# Mutating a helical minibinder against 8-oxo-dGTP diphosphatase

Target, 8-oxo-dGTP diphosphatase: MCTKSSLLLVVACALLDQDNRVLLAERPQGKSLAGLWEFPGGKIEQGETPEASLIRELEEELGIYVQQNDLHPLTFASYSYETFHLLMPFYICRRYEGIPQGREGQNLQWVFISDFGQYSMPDADKPLVEVLKNFLL

Starting binder, 74 residues: MSFEIIKEDMELFLYFSEKMELEILIPQARHLLRMLREFIEETDDEEERREAEEMYEEVEEMLEELERELRESQ

Predicted starting complex, target first:
């Protein structure tokens, strides 16, 4: 059984608006890494592809609908923390139905990539930001 | 790091190898080779070492192909 103590499989997405702003979500109080801003996403459940997991998480967390063909893989993170190893596929998505809302209590901000330095982010997300910058700029 | 984590990292790499840009895949392949090398050097399990060495050779060949394709595209 894979647990948080050994391997963590998560998926994340750079949602882009018409102005190439990226949606960031602040982790709510009472959760690990509270107060940090991160890309929307979540754990990949047993039997899910990364794309199916992301579609499910985006609906649950933000109330938006995304089709698999609109998810474009950009990179993935592979990072060792003290007690577990993180694997995180990372996607770009420009097309979705609905208006994102923080359905799990998170605060949302549309942020230009040039302004990301104003937001505290998890260490594992920082290499993703660099790849995203190169893609957008 | 356990051999199961290495295998999951490899499976994810292979899943995306046909889906991502060469310039992204090349650093990912190098990262996987570093993880494999460290595992090969540290493990006491001969069967797992042998399997990891086979994985290392496979990724190394893929990296060489990716680097060749990048040079040819420039």
């Amino acid at each position: 059984m894979c647990t948080k103590s050994s391997l963590l499989l998560v998926v994340a997405c750079a949602l882009l608006d018409q102005d190439n702003r990226v949606l960031l979500a602040e982790r709510p109080q009472g959760k690990s890494l509270a107060g940090l801003w991160e890309f929307p996403g979540g754990k990949i459940e047993q039997g899910e592809t990364p794309e199916a997991s992301l579609i499910r998480e985006l609906e649950e967390e933000l109330g938006i609908y995304v089709q698999q063909n609109d998810l474009h893989p950009l990179t993935f993170a592979s990072y060792s923390y003290e007690t577990f190893h993180l694997l995180m596929p990372f996607y770009i998505c420009r097309r979705y139905e609905g208006i994102p809302q923080g359905r799990e209590g998170q605060n949302l901000q549309w942020v230009f990539i040039s302004d990301f330095g104003q937001y505290s982010m998890p260490d594992a997300d920082k290499p993703l930001v660099e790849v995203l910058k190169n893609f957008l700029l | 790091m356990s051999f199961e984590i290495i295998k999951e990292d490899m499976e994810l790499f292979l899943y995306f190898s046909e889906k991502m840009e060469l310039e992204i895949l090349i650093p990912q392949a190098r990262h996987l080779l570093r993880m494999l090398r460290e595992f090969i050097e540290e493990t006491d399990d001969e069967e797992e070492r042998r399997e990891a060495e086979e994985m290392y050779e496979e990724v190394e060949e893929m990296l060489e192909e990716l680097e060749r394709e990048l040079r040819e595209s420039q």

The site was mostly a stretch of the target's β-sheet, including L7, P73 to F76, S78, H85, L87, P89 and Y91, flanked by helical P50, E51 and V131. The binder met it with helices 1 and 2 and the loop between them. All structures and binding outcomes here were computed, not measured. Mutated positions always belong to the binder, and their contact partners to the target.

## Helices 1 and 2 against the target

The first mutant was F13R+Y15F. F13 packed on F76, while Y15 lay against P50 and hydrogen-bonded to E51. With these mutations, the complex was predicted to form far less readily. No reliable pose emerged. Putting a charge beside F76 and removing the hydroxyl that reached E51 were both plausible causes.

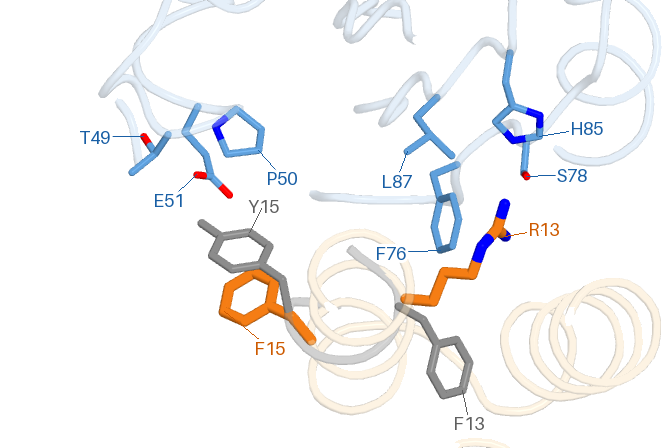
F13R+Y15F overlaid on the earlier pose near target P50, E51 and F76, with old side chains gray, new ones orange and target residues blue. In every panel, a dashed line is a polar contact in that particular model; the text counts only contacts that most of the models share.

In M1Q+D9E, M1 had touched H85, and D9 had hydrogen-bonded to S78 and H85 while packing on L87. Predicted binding was on par with that of the running best, so the starting design stayed. E9 kept both hydrogen bonds, which may explain the tie, although Q1 found no stable partner and binder H31 lost its bond to the S78 backbone.

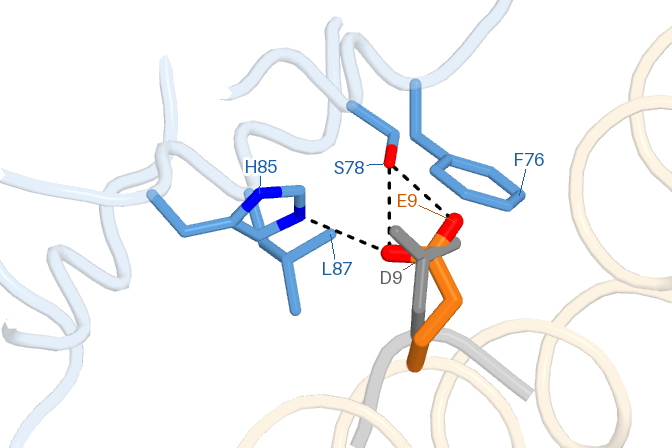
D9E beside target S78, H85 and L87.

Q28I+M35K altered helix 2, where Q28 hydrogen-bonded to T75 and the F76 backbone, and M35 rested on H85. The modelled complex bound far less tightly than the running best. Its geometry was uncertain, leaving either the lost hydrogen bonds or the new charge as a possible cause.

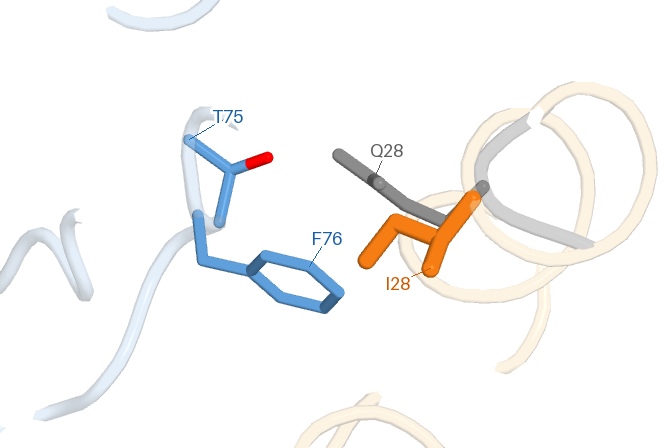
Q28I overlaid on the earlier pose at target T75 and F76.

L12Y+F13M+Y15M+F16L rewrote the face of helix 1. L12 sat on F76, L87 and P89, F13 on F76, Y15 on P50 and E51, and F16 on P73, F76, P89 and Y91. In silico, affinity fell sharply. The binder had no dependable placement, suggesting that hydrophobicity without the matching shapes was not enough.

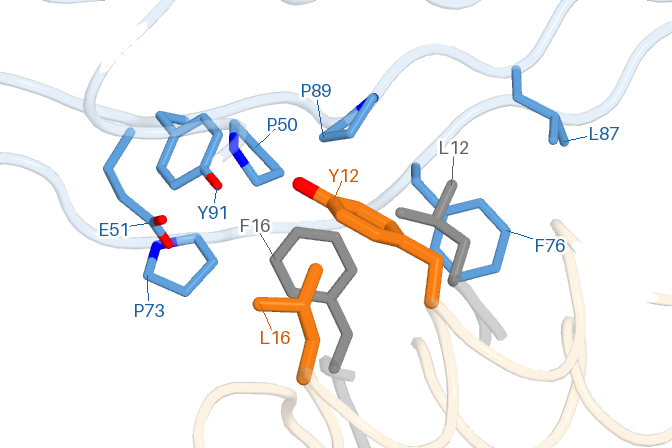
L12Y and F16L overlaid on the earlier pose near target F76, L87 and P89.

## The connecting loop and its neighbors

F13L+Y15R+M20Q+I24V changed the F76 and P50/E51 contacts again, along with M20, which spanned P73 to F76, and I24, which touched T75 and V131. The complex was expected to form much less readily. L13 still met F76 and R15 made a salt bridge with E51, but Q20 retained only L74 and V24 hardly reached the target. The pose shifted and binder F16 left F76, so the salt bridge apparently could not offset thinner packing.

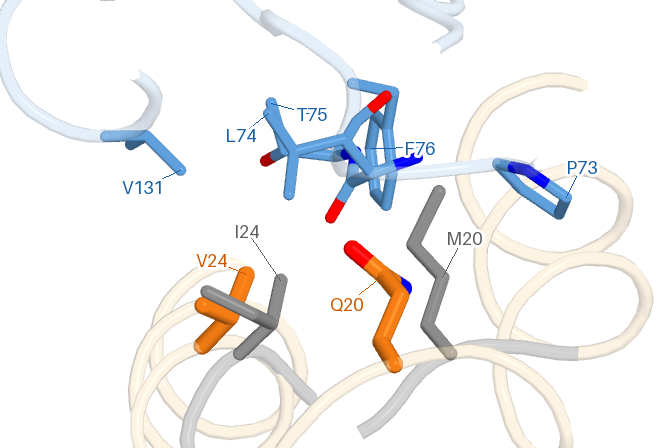
M20Q and I24V by target P73 to F76 and V131.

F13Y+F16M+I24F+Q28M replaced three residues touching F76, plus I24 by T75 and V131. Computed binding was far worse than that of the running best. Y13 only grazed F76, and both M16 and binder M20 lost it. F24 reached L74 and F135, while M28 packed without glutamine's hydrogen bonds. Poorer coverage of F76 may have contributed, as may the broken bond from binder D9 to H85.

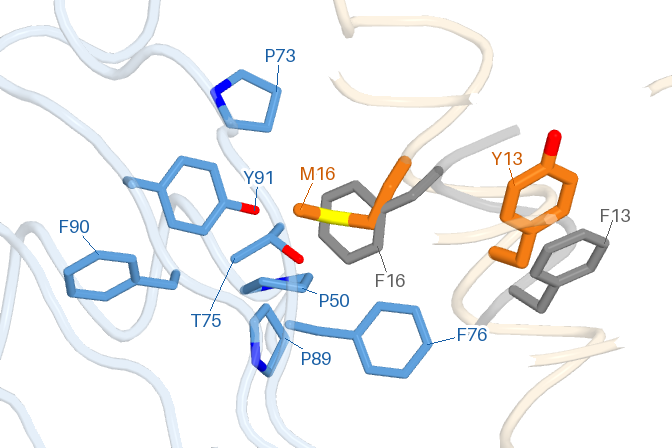
F16M and F13Y near target P73, F76, P89 and Y91.

F16N+K19P changed the ring between P73, F76, P89 and Y91, and a loop lysine on P73. The variant was predicted to bind far less tightly. No convincing pose resulted. Asparagine probably suited that nonpolar patch poorly, and proline may have distorted the loop.

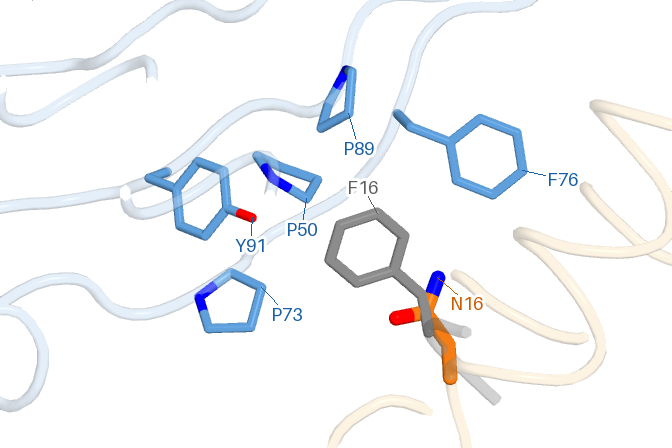
F16N overlaid on the earlier pose among target P73, F76, P89 and Y91.

D9E+Q28I paired two earlier mutations, at the aspartate bonded to S78 and H85 and the glutamine bonded to T75 and F76. In silico, this raised affinity, and the mutant became the running best. E9 kept its hydrogen bonds and L87 contact and added packing on F76. I28 also packed on F76, although binder M20 slipped off it. Extra nonpolar surface against that ring may have helped, but neither mutation was tested alone. In hindsight, M35K became the likelier problem in Q28I+M35K.

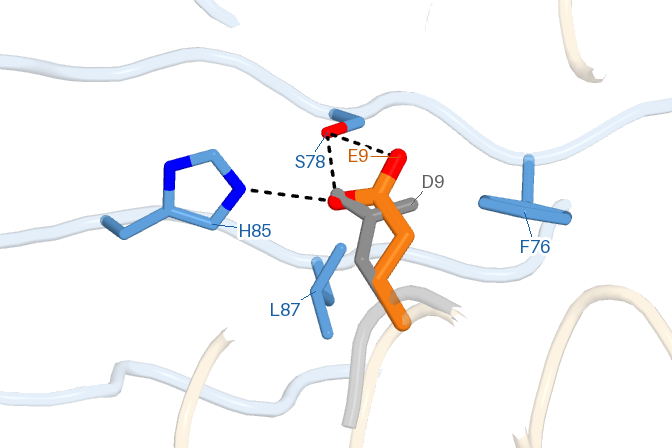
D9E with target F76, S78, H85 and L87.

## Around target P73 and L74

F16W+M20F enlarged F16, by then also touching P50, and M20, which lay along P73, L74 and T75. The complex was predicted to form far less readily than the running best. W16 gained a hydrogen bond to Y91, but F20 held only P73. The pose moved, pulling binder L12 off L87 and breaking E9's bond to H85. The bigger rings probably did not fit the original arrangement.

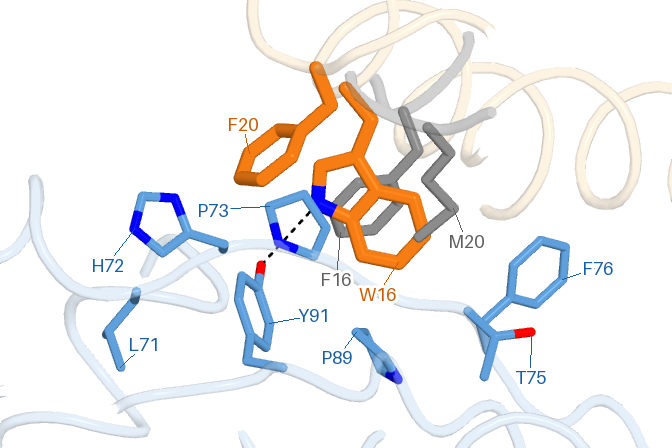
F16W and M20F near target P73, T75, F76 and Y91.

E9Q+F16D neutralized the glutamate bonded to S78 and H85 and put an acid in place of the ring on P73, P89 and Y91. Modelled binding was far worse, with no trustworthy pose. Burying a carboxylate there would be costly, though E9Q could have contributed too.

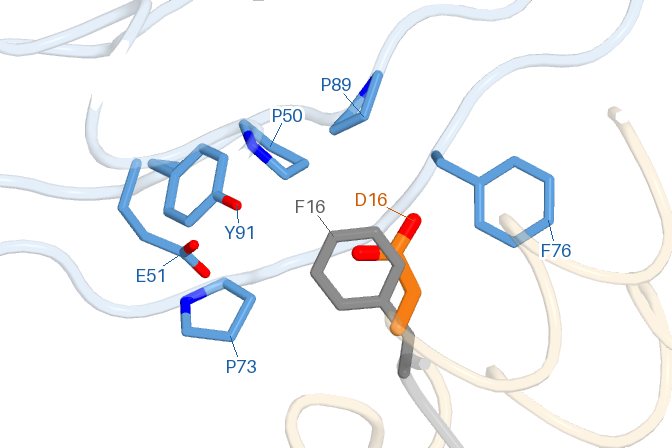
F16D overlaid on the earlier pose near target P73, F76, P89 and Y91.

In K19Q+E21P+I24N+L70Y, K19 had just brushed P73, I24 had packed on T75, and neither E21 nor L70 had a lasting target contact. The variant was predicted to bind more tightly and became the running best, still carrying D9E+Q28I. Q19 packed on P73, P21 packed on L74, and N24 hydrogen-bonded to the L74 backbone. Binder M20 regained F76 as F16 lost it, and Y70 stayed out of the interface. A stiffer loop and a polar partner for the strand backbone were plausible reasons, but no single mutation could be credited.

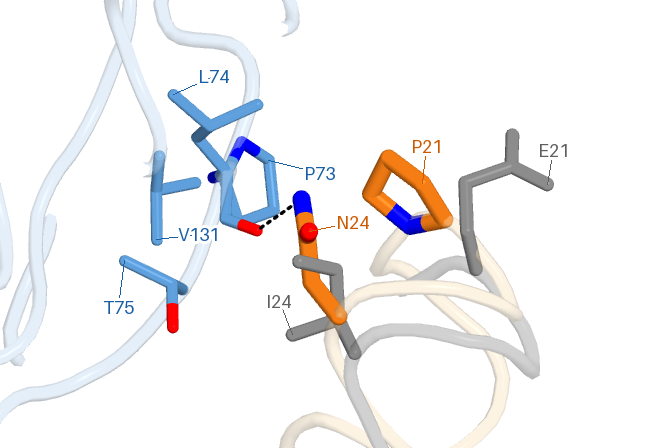
I24N and E21P beside target P73, L74 and T75.

## The surface around target F76 and L87

E9S+L12P removed two side chains that packed on F76 and L87, with E9 also bonding to S78 and L12 touching P89. Computed affinity dropped steeply, and the pose was unresolved. Serine may have been too short, and proline likely disrupted helix 1.

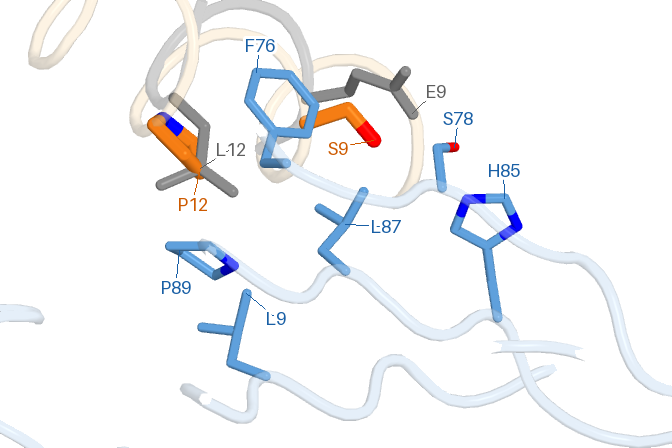
E9S and L12P overlaid on the earlier pose near target F76, S78, L87 and P89.

F13M+F16H+I28N+M35L changed F13 on F76, F16 on P50, P73, P89 and Y91, I28 on T75 and F76, and M35, which only skimmed S78 and H85. The complex was expected to form far less readily. No firm placement was found, perhaps because histidine and asparagine made the contact face too polar.

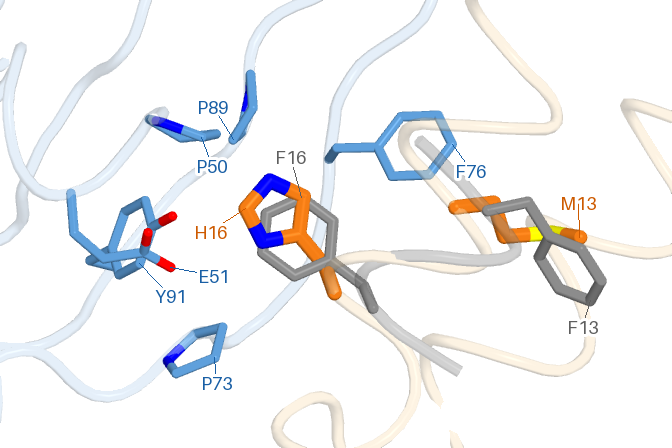
F16H and F13M overlaid on the earlier pose near target P73, F76 and Y91.

L12E+I28V altered the leucine on F76, L87 and P89 and the isoleucine on T75 and F76. Predicted binding was much worse than that of the running best, with no credible pose. A charge among those nonpolar residues seemed a bigger liability than valine's missing carbon, though the two were not separated.

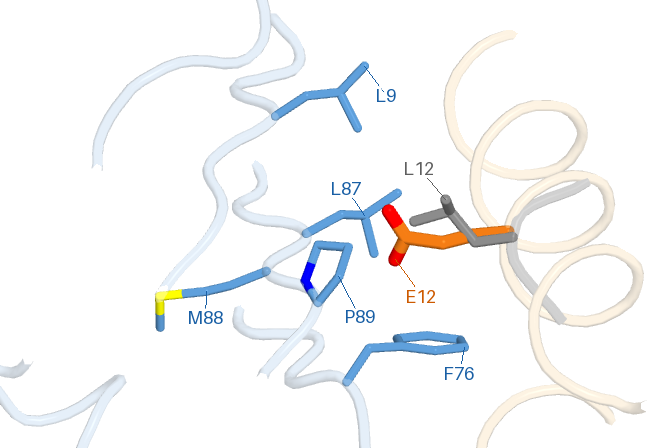
L12E overlaid on the earlier pose among target F76, L87 and P89.

E9P+Y15M replaced the hydrogen-bond partners of S78 and E51. The modelled complex bound far less tightly, and its arrangement was unclear. Neither new side chain could readily replace those bonds, and proline probably strained the helix.

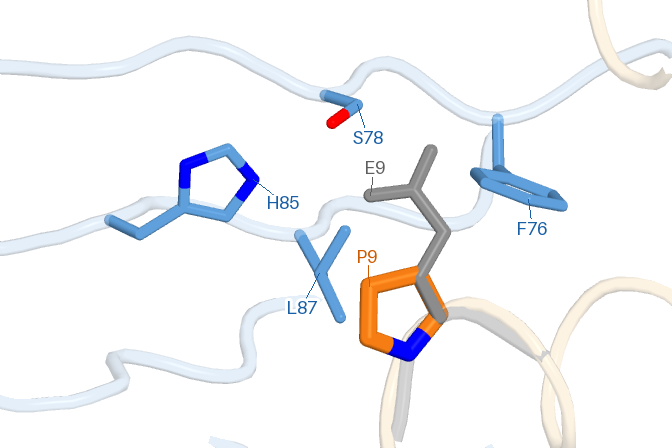
E9P overlaid on the earlier pose near target F76, S78 and L87.

L12Y+F16G+Q19I+I28L changed the two residues sharing P89, plus Q19 on P73 and I28 on T75 and F76. In silico, affinity was greatly reduced, and the binder settled nowhere convincingly. Tyrosine may have crowded position 12 while glycine left a gap at 16.

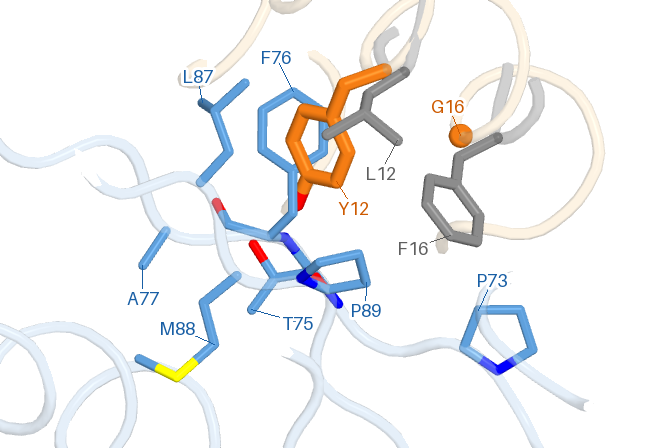
L12Y and F16G overlaid on the earlier pose near target P73, F76, L87 and P89.

L12A+F13G trimmed two side chains on F76, with L12 also covering L87 and P89. The complex was predicted to form less readily, a plain loss but a milder one. A12 kept only F76, G13 scarcely touched it, and binder E9 lost L87. Binder F16 regained F76, possibly cushioning the lost packing.

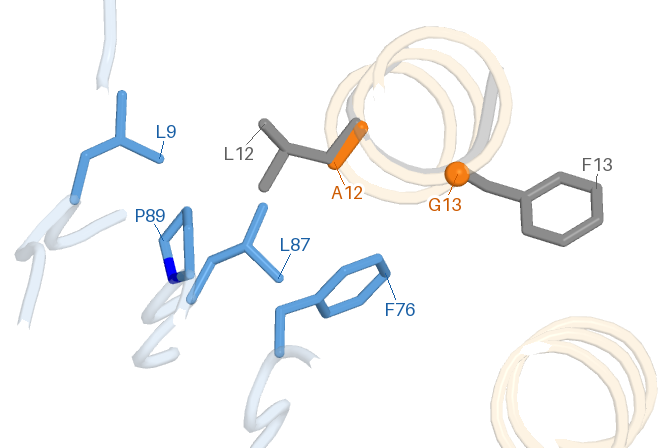
L12A and F13G against target F76, L87 and P89.

E9Q+Q19M changed the glutamate on F76, S78 and L87 and the glutamine on P73. Expected binding was far worse than that of the running best, without a reliable pose. Both E9Q mutants fared badly, hinting that the carboxylate mattered, but each carried a second mutation.

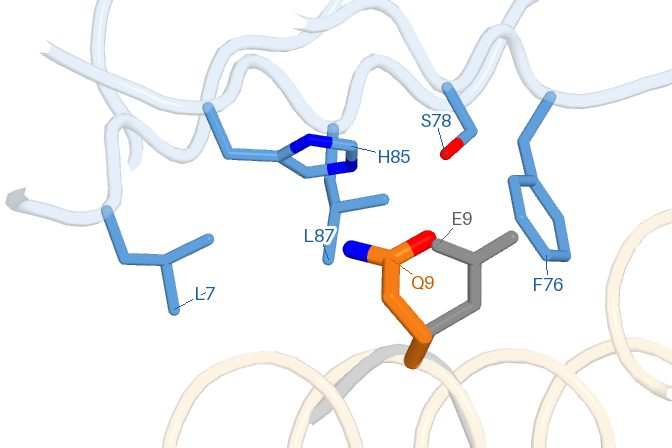
E9Q overlaid on the earlier pose near target F76, S78, H85 and L87.

## The whole interface

The best design carried D9E+K19Q+E21P+I24N+Q28I+L70Y. It was predicted to bind far better than the start, with a confidently modelled interface.

Final binder: MSFEIIKEEMELFLYFSEQMPLENLIPIARHLLRMLREFIEETDDEEERREAEEMYEEVEEMLEELEREYRESQ

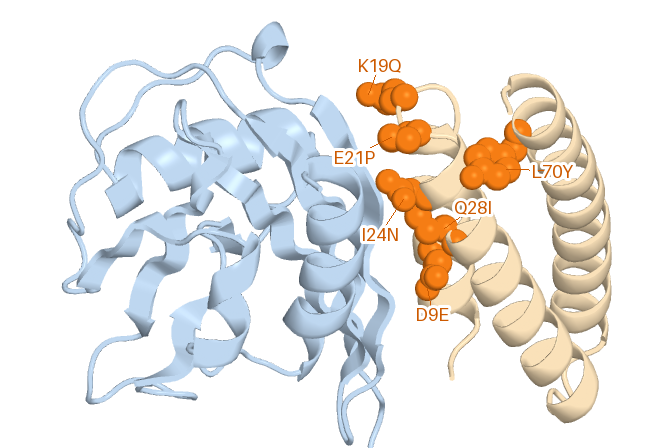
The final complex, with the target pale blue, the binder pale orange and side chains differing from the start as orange spheres.

The predictions favored close nonpolar packing around target F76, L87, P89 and P73, supplied by binder L12, F13, F16, M20 and I28. Binder I5 and E8, never mutated, extended the contact over target L7. Around that core, they favored an acid at binder position 9 for target S78, tyrosine at 15 for P50 and E51, and Q19, P21 and N24 along target P73 and L74, with N24 bonding to the backbone.

They disfavored mutants with charged or polar residues at 12 or 16, bulkier rings at 12, 16 or 20, trimmed side chains at 12 and 13, or proline within helix 1. Every mutant that replaced F16 fared much worse, making it the first residue to keep. Since all mutations came in groups, these position-by-position preferences remain inferences.